# Mutating an antibody Fv against sporulation protein YabP

The antibody covers a surface of sporulation protein YabP, from Proteinivoraceae, formed largely by strands that mix acidic side chains with exposed hydrophobic ones. All structures and binding effects here are computational predictions, with no experimental measurement behind them.

Target sequence: MSLEKQRENKEHKLVLTNQKKLEITGIEEVDSFNQEEIILVTFDNDLLAIKGEDLNVKNLSTDVGKVSIEGTVYEIIYAADKDSGKKGKGIIGKLFR

Starting Fv: VH: QVQLVQSGAEVKKPGSSVKVSCKASGGRSRPYNISWVRQAPGQGLEWMGWIFSFTGTTNYAQKFQGRVIITADESSNTAYMELNSLKSEDTAVYYCAKIRLISSGDDNPKLAILFIIWGQGTMVTVSS VL: DIVLTQTPLSLPVSLGDQASISCRSSQSLLDSNGNPGFHWYLQKPGQSPKLLIYKVSNRYSGVPDRFSGSGSGTDFTLKISRVEAEDLGVYFCSQSVSTDDVTFGAGTKLELK

The two are predicted to dock like this:
């Protein structure tokens, strides 16, 4: 039996089923939401935008960092938080609005 | 280690307006989602509204709809609460608080609000 | 409008006592897991409120395990197993079963004798 590597409990994963059900781990918080856009913050403080139609947050467990989203998902976009500093903040805000 | 630092105490006359600021410092550079809650002397807490500072989306408690304006300045990481047409019953300490969205139940919408970090409070006194 | 009614409004205690604070909601706060958007905040004398318990029974970071929350539906309870001086202040229950409607109870003042 080989020595198994330790696994981080804060793994970040996305599982999108049929473009309709999105399950995400490694989420620190929900930044904002509406039926066309949900903006999430990862444990690494990166922004994650989910764009689509009829989006709804069905479950959010902040203790374990899980979120479940239903609706039609069109885009999944990452942006680094360090890129949202003085120079990047305006660009990221425009991109996600 | 984020802190919310509010502007200083104000004394206002009835019919005027007040604008209280709430600057977030420390932590990450991205602006924070902020709620405003007030407390009249010797009384309980009363939610006024919130803002998603990144998008500018606001939601106001029904009692304050039409009198309160909540805004945010992304560049300075500062939220503002403006209360118009002040009355003596608006005398209170006004708090800002960083909100965190959590699951609230099985009904749609599925999100609720926690106030996880609070500013020091701003006393607003309305007297003639 | 969801109204939260706290009892008692004043709770005199001695240090080391167990304390129990009740909060009743005018509407059932349903959640399929029994953990609706019902919370407790503590405001110590001269300080801002601070989150204590969220979703009925979850202690927020840094909250001692002598604090426990329980309840379901319309009836919720905060218990302190052994009151310490730092626990004195006003306890507020709160509900936020949606982002559109946040309400607080009137508060329970935990005070010495």
């Amino acid at each position: 039996m080989s020595l198994e590597k330790q696994r981080e409990n804060k793994e970040h994963k996305l599982v999108l089923t049929n473009q309709k059900k999105l399950e995400i781990t490694g989420i620190e918080e929900v930044d904002s939401f509406n039926q066309e856009e949900i903006i999430l913050v990862t444990f690494d403080n990166d922004l994650l935008a989910i764009k689509g139609e009829d989006l709804n947050v069905k479950n959010l467990s902040t203790d374990v960092g899980k979120v479940s989203i239903e609706g039609t998902v069109y885009e999944i976009i990452y942006a680094a938080d360090k890129d949202s500093g003085k120079k990047g903040k305006g660009i990221i805000g425009k991109l996600f609005r | 280690q984020v802190q919310l630092v509010q502007s200083g105490a104000e004394v206002k006359k009835p019919g005027s307006s007040v604008k209280v600021s709430c600057k977030a410092s420390g932590g990450r550079s991205r602006p924070y989602n902020i709620s405003w809650v007030r407390q009249a002397p010797g009384q309980g807490l009363e939610w006024m509204g919130w803002i998603f500072s990144f998008t500018g989306t606001t939601n106001y408690a029904q009692k304050f709809q039409g009198r309160v304006i909540i805004t945010a300045d992304e560049s300075s990481n500062t939220a503002y609460m403006e209360l118009n047409s002040l009355k003596s019953e608006d005398t209170a300490v006004y708090y800002c608080a960083k909100i965190r969205l959590i699951s609230s139940g099985d009904d749609n919408p599925k999100l609720a609000i926690l106030f996880i970090i609070w500013g020091q409070g701003t006393m607003v006194t309305v007297s003639s | 409008d969801i109204v939260l009614t706290q009892t008692p409004l004043s709770l005199p205690v001695s240090l080391g006592d167990q304390a129990s604070i009740s909060c009743r909601s005018s509407q059932s706060l349903l959640d399929s897991n029994g953990n609706p958007g019902f919370h407790w905040y503590l405001q110590k004398p001269g300080q801002s409120p601070k989150l204590l318990i969220y979703k009925v029974s979850n202690r927020y970071s840094g909250v001692p395990d002598r604090f426990s929350g329980s309840g379901s539906g319309t009836d919720f309870t905060l218990k302190i197993s052994r009151v310490e001086a730092e626990d004195l202040g006003v306890y507020f229950c709160s509900q936020s079963v949606s982002t559109d409607d946040v309400t607080f109870g009137a508060g329970t003042k935990l005070e010495l004798k």

Numbering is sequential along each chain and follows no antibody scheme. Antibody residues are marked heavy or light, and unmarked residues belong to the target. Each candidate is compared with the parent sequence, the best design up to that point.

## Heavy N33->S + heavy F54->Y

Heavy N33, in CDR-H1, hydrogen-bonds to the D31 backbone. Heavy F54, in CDR-H2, lies against I39, L47, I92, G93 and F96. Together, the mutations neither help nor hurt predicted binding, and the parent sequence stays. Serine keeps the backbone bond, and tyrosine covers much the same patch, trading G93 for D31. The mutations may each be neutral or may offset one another.

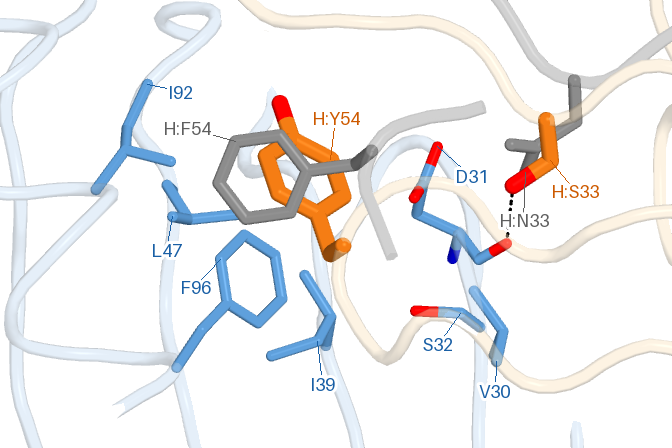
Heavy N33->S + heavy F54->Y near D31, I39, L47 and F96, with old side chains gray, new ones orange and target residues blue. Throughout, dashed lines are the polar contacts of just the one model drawn; the text follows the consensus of the predictions, so the two can differ.

## Heavy R28->L

Heavy R28, in CDR-H1, forms a salt bridge with E29 and rests against N45. The leucine mutant looks like a wash in the prediction and is not kept. Leucine finds no lasting contact, and the antibody shifts on the target. The salt bridge appears dispensable here, although the shift complicates that reading.

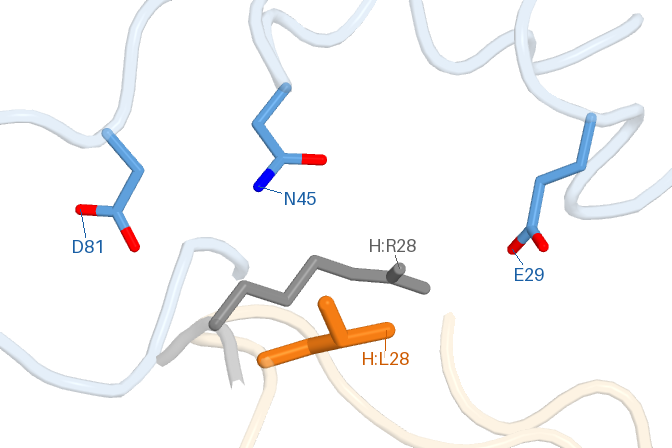
Heavy R28->L, shown with E29, N45 and D81.

## Heavy T55->L + heavy T57->E

In CDR-H2, heavy T55 only grazes S32 and I39, and heavy T57 has no stable contact. Against the parent sequence, predicted binding is stronger, and both mutations are carried forward. Leucine settles among S32, F33, E37 and I39, while glutamate lies against N34 and hydrogen-bonds to it. Added nonpolar burial and a new polar partner are both plausible causes, which this candidate cannot separate.

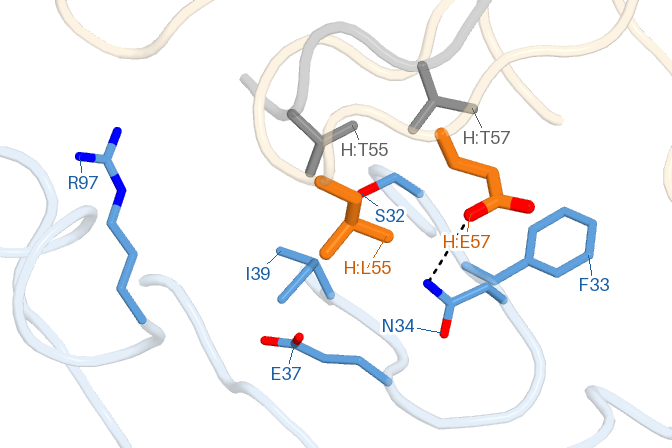
Heavy T55->L + heavy T57->E beside S32, F33, N34, E37 and I39.

## Heavy S103->N

Heavy S103, in CDR-H3, touches L60 and hydrogen-bonds to its backbone. Asparagine leaves computed binding about where it was, so serine stays. The new side chain still touches L60 but bonds to N59 instead, and heavy L111 loses its contact with L60. Exchanging one hydrogen bond for another probably gains little.

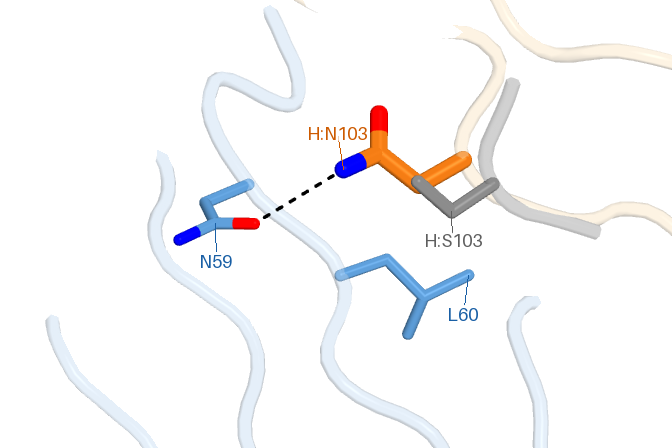
Heavy S103->N next to N59 and L60.

## Heavy N33->S

This candidate changes only heavy N33, the partner of the D31 backbone. The mutant looks like an improvement in the model and becomes the parent sequence. Serine preserves that bond. Nearby, heavy S29 gains hydrogen bonds to D81 and heavy R30 bonds to the A80 backbone, although heavy R100 loses a salt bridge with E29. The smaller residue may let CDR-H1 settle more favorably. Its earlier pairing with heavy F54->Y showed no gain, so the benefit seems to depend on context.

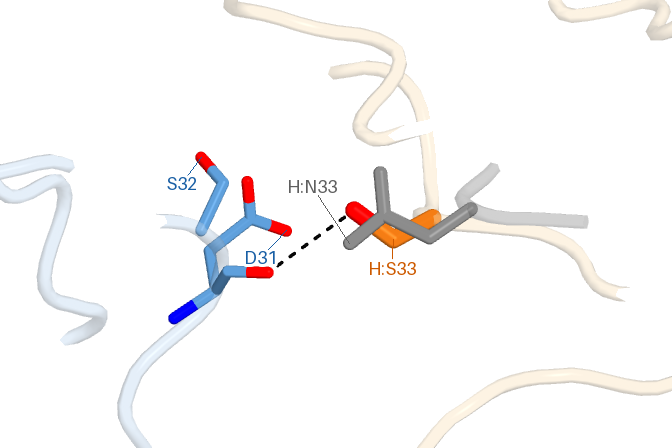
Heavy N33->S with D31 and S32.

## Heavy R30->K + heavy S103->L

Heavy R30 leans on L47 and bonds to the A80 backbone, while heavy S103 touches L60. Relative to the parent sequence, the pair is predicted to bind more strongly, and both are adopted. Lysine gives up the backbone bond and lies along L47 and A79. Leucine spreads across V57, N59 and L60. A salt bridge to E29 also passes from heavy R28 to heavy R100. Better coverage of the hydrophobic V57 and L60 is a reasonable explanation, but neither mutation is isolated.

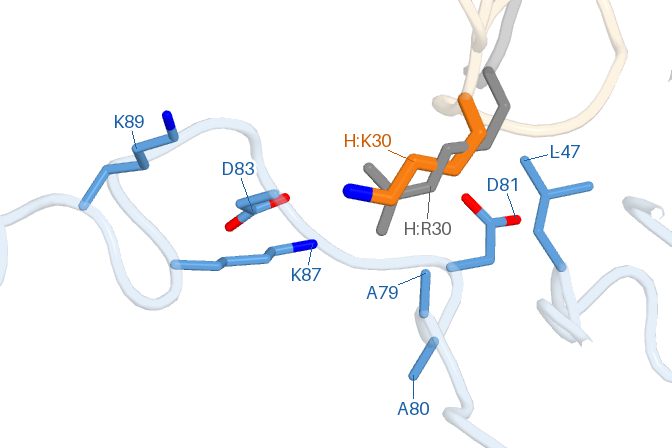
Heavy R30->K near L47, A79, A80 and D81.

## Heavy F54->Y + heavy L103->M

Heavy F54 now contacts I39 and L47, and heavy L103 spans V57, N59 and L60. The two mutations help predicted binding and enter the parent sequence. Tyrosine keeps both partners and reaches L95 in a target helix. Methionine retains only L60, and heavy L101 loses touch with S32. These contacts do not clearly explain the gain. Tyrosine also appeared in a neutral candidate, so it cannot be credited alone.

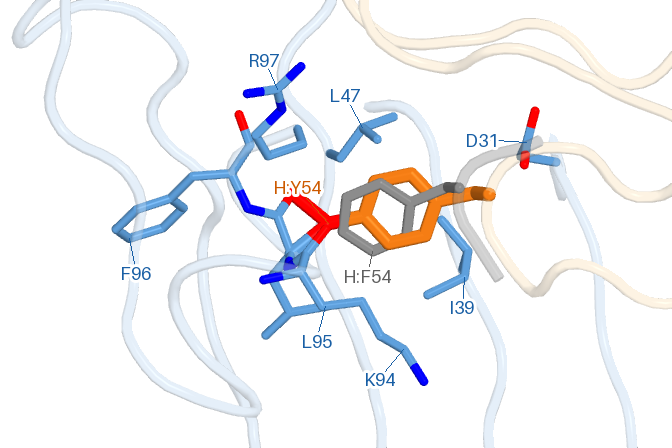
Heavy F54->Y among D31, I39, L47, L95 and F96.

## Heavy L111->Y + light Y54->L

Heavy L111, in CDR-H3, sits against F33 and V57. Light Y54, a framework residue, brushes D63. The modelled mutant looks like a step backward and is set aside. The new heavy-chain tyrosine adds V30 to those partners, the light-chain leucine has no steady partner, and the binding pose moves. The larger ring may crowd the hydrophobic patch, or removing the framework tyrosine may be the costly change.

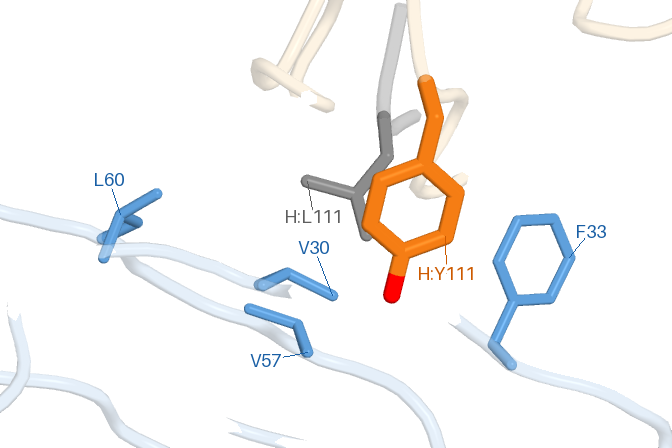
Heavy L111->Y with V30, F33, V57 and L60.

## Heavy M103->W + heavy P109->A

In CDR-H3, heavy M103 rests on L60 and heavy P109 makes a glancing contact with K58. Compared with the parent sequence, predicted binding is far weaker, and neither mutation is kept. Tryptophan leaves L60 for V57, K58 and N59, while alanine has no stable contact. The indole may be too bulky to sit on L60, and losing proline may loosen the loop.

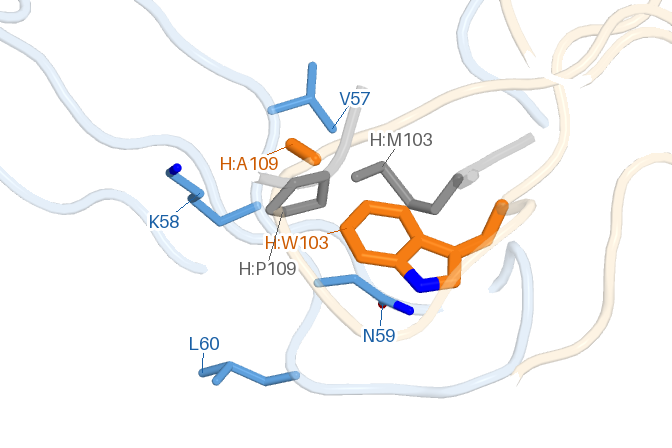
Heavy M103->W + heavy P109->A along V57, K58, N59 and L60.

## Heavy E57->D

Heavy E57 both touches and hydrogen-bonds to N34. Shortening it to aspartate makes no real difference to computed binding, and glutamate remains. Aspartate keeps the hydrogen bond without the packing, and heavy S33 gains a bond to D31. Either carboxylate seems able to serve the N34 amide.

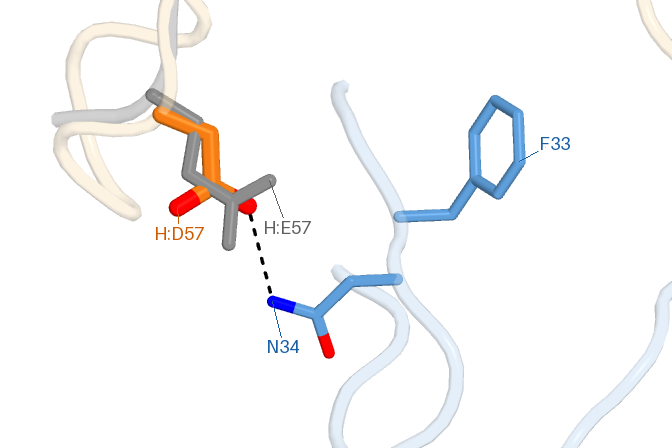
Heavy E57->D beside F33 and N34.

## Heavy L55->S

Heavy L55 nestles among S32, F33, E37 and I39. The serine mutant looks like a setback in the prediction, so leucine is retained. Serine loses those partners and merely skims N34, against which heavy E57 no longer rests. New contacts elsewhere, with D31, D81 and F96, do not compensate. This single mutation shows that the leucine contributes, most likely by burying nonpolar surface on F33 and I39.

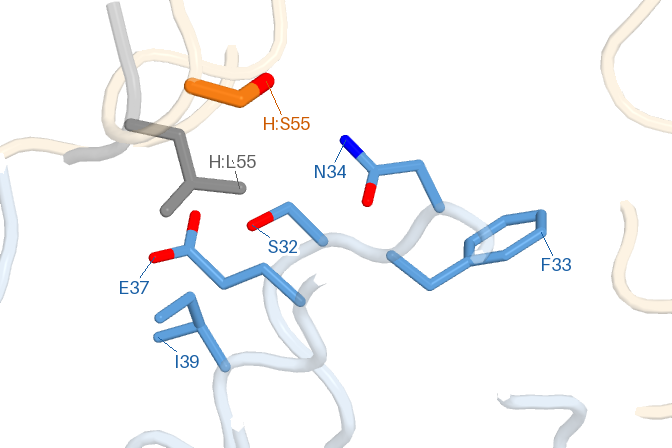
Heavy L55->S amid S32, F33, N34, E37 and I39.

## Heavy Y54->G + heavy E57->Y

Heavy Y54 covers I39, L47 and L95, and heavy E57 bonds to N34. Predicted binding is weaker than for the parent sequence, which stands. Glycine makes only faint contact with D31 and S32, and the new tyrosine finds no consistent partner. Uncovering the hydrophobic patch and abandoning N34 could each explain the loss.

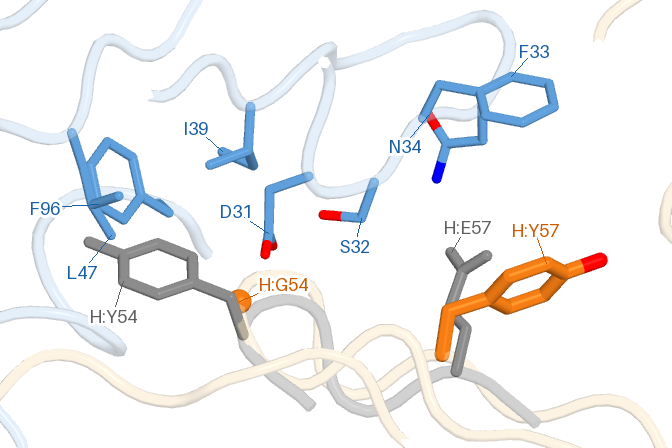
Heavy Y54->G + heavy E57->Y near D31, N34, I39 and L47.

## Heavy R100->N

Heavy R100, in CDR-H3, forms a salt bridge with E28, bonds to its backbone and lies along E29. Asparagine neither helps nor hurts modelled binding and is not adopted. It keeps just a slight contact with E29, while heavy S33 gains a bond to D31. The arginine's interactions may add little on balance, since charged groups give up favorable hydration when they pair.

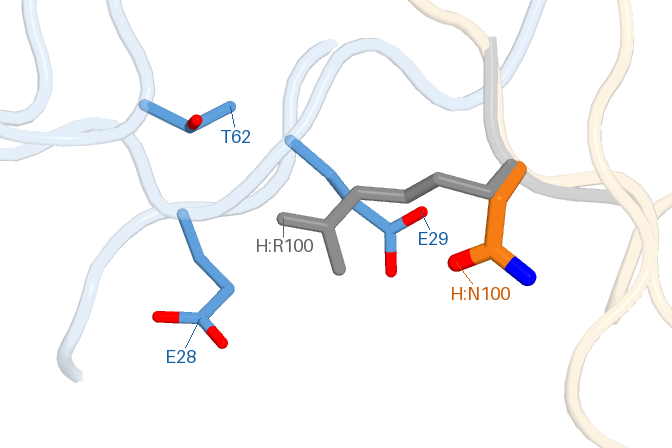
Heavy R100->N with E28, E29 and T62.

## Heavy R28->Y + light Y54->E

Heavy R28 now forms a salt bridge with D31 and touches N45 and L47, while light Y54 grazes D63. In the model this mutant looks like a step down, and it is dropped. The new tyrosine turns to K82, and glutamate makes no lasting contact. Replacing heavy R28 was tolerated in an earlier parent sequence, so its loss need not be the cause. Making the antibody more negative near an acidic surface may contribute, as may removing the framework ring.

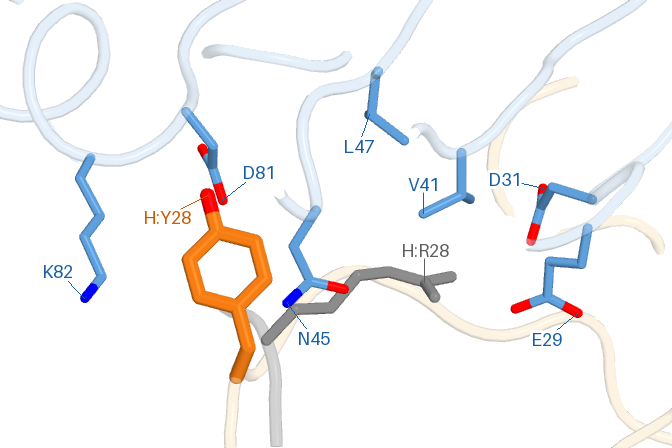
Heavy R28->Y near D31, N45, L47 and K82.

## Heavy L101->P + heavy M103->S

Heavy L101, in CDR-H3, lies against V30 and F33, and heavy M103 against L60. Set against the parent sequence, the candidate is predicted to be far weaker and is discarded. Both new residues keep the same partners, but the pose shifts and heavy R100 loses its salt bridge with E28 and its packing against E29. Proline may distort the loop backbone, and serine offers L60 less nonpolar surface. Their separate effects are unresolved.

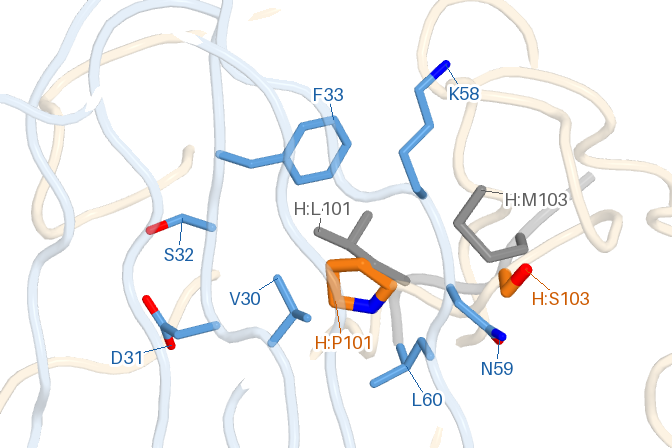
Heavy L101->P + heavy M103->S with V30, F33 and L60.

## The resulting design

The best design carries heavy R30->K + N33->S + F54->Y + T55->L + T57->E + S103->M, with the light chain unchanged. It is predicted to bind far better than the starting Fv, and its interface is modelled with confidence.

Final Fv: VH: QVQLVQSGAEVKKPGSSVKVSCKASGGRSKPYSISWVRQAPGQGLEWMGWIFSYLGETNYAQKFQGRVIITADESSNTAYMELNSLKSEDTAVYYCAKIRLIMSGDDNPKLAILFIIWGQGTMVTVSS VL: DIVLTQTPLSLPVSLGDQASISCRSSQSLLDSNGNPGFHWYLQKPGQSPKLLIYKVSNRYSGVPDRFSGSGSGTDFTLKISRVEAEDLGVYFCSQSVSTDDVTFGAGTKLELK

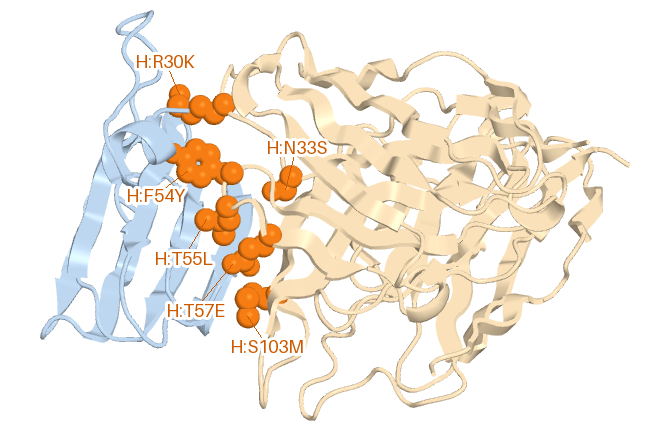
The whole final complex, with the target pale blue, the antibody pale orange and side chains that differ from the start as orange spheres.

## What the predictions favor against YabP

The predictions favor hydrophobic coverage of the exposed strands. The clearest case is leucine at heavy 55, over F33 and I39. The best design also places an aromatic ring at heavy 54 over I39, L47 and L95, and leucines at heavy 101 and 111 around F33. At heavy 103, methionine or leucine against L60 appears in improved candidates, though always alongside another mutation.

Among polar positions, the predictions favor a small serine at heavy 33 beside D31 and accept either glutamate or aspartate at heavy 57 facing N34. Basic residues line the acidic patch around E28, E29 and D31, yet the arginines at heavy 28 and 100 can each be replaced with little predicted cost.

The firmest thing to avoid is shrinking heavy 55 to serine. Evidence from paired mutations also argues against stripping the ring from heavy 54, replacing light Y54, putting bulky aromatics at heavy 103 or 111, and adding or removing proline in CDR-H3.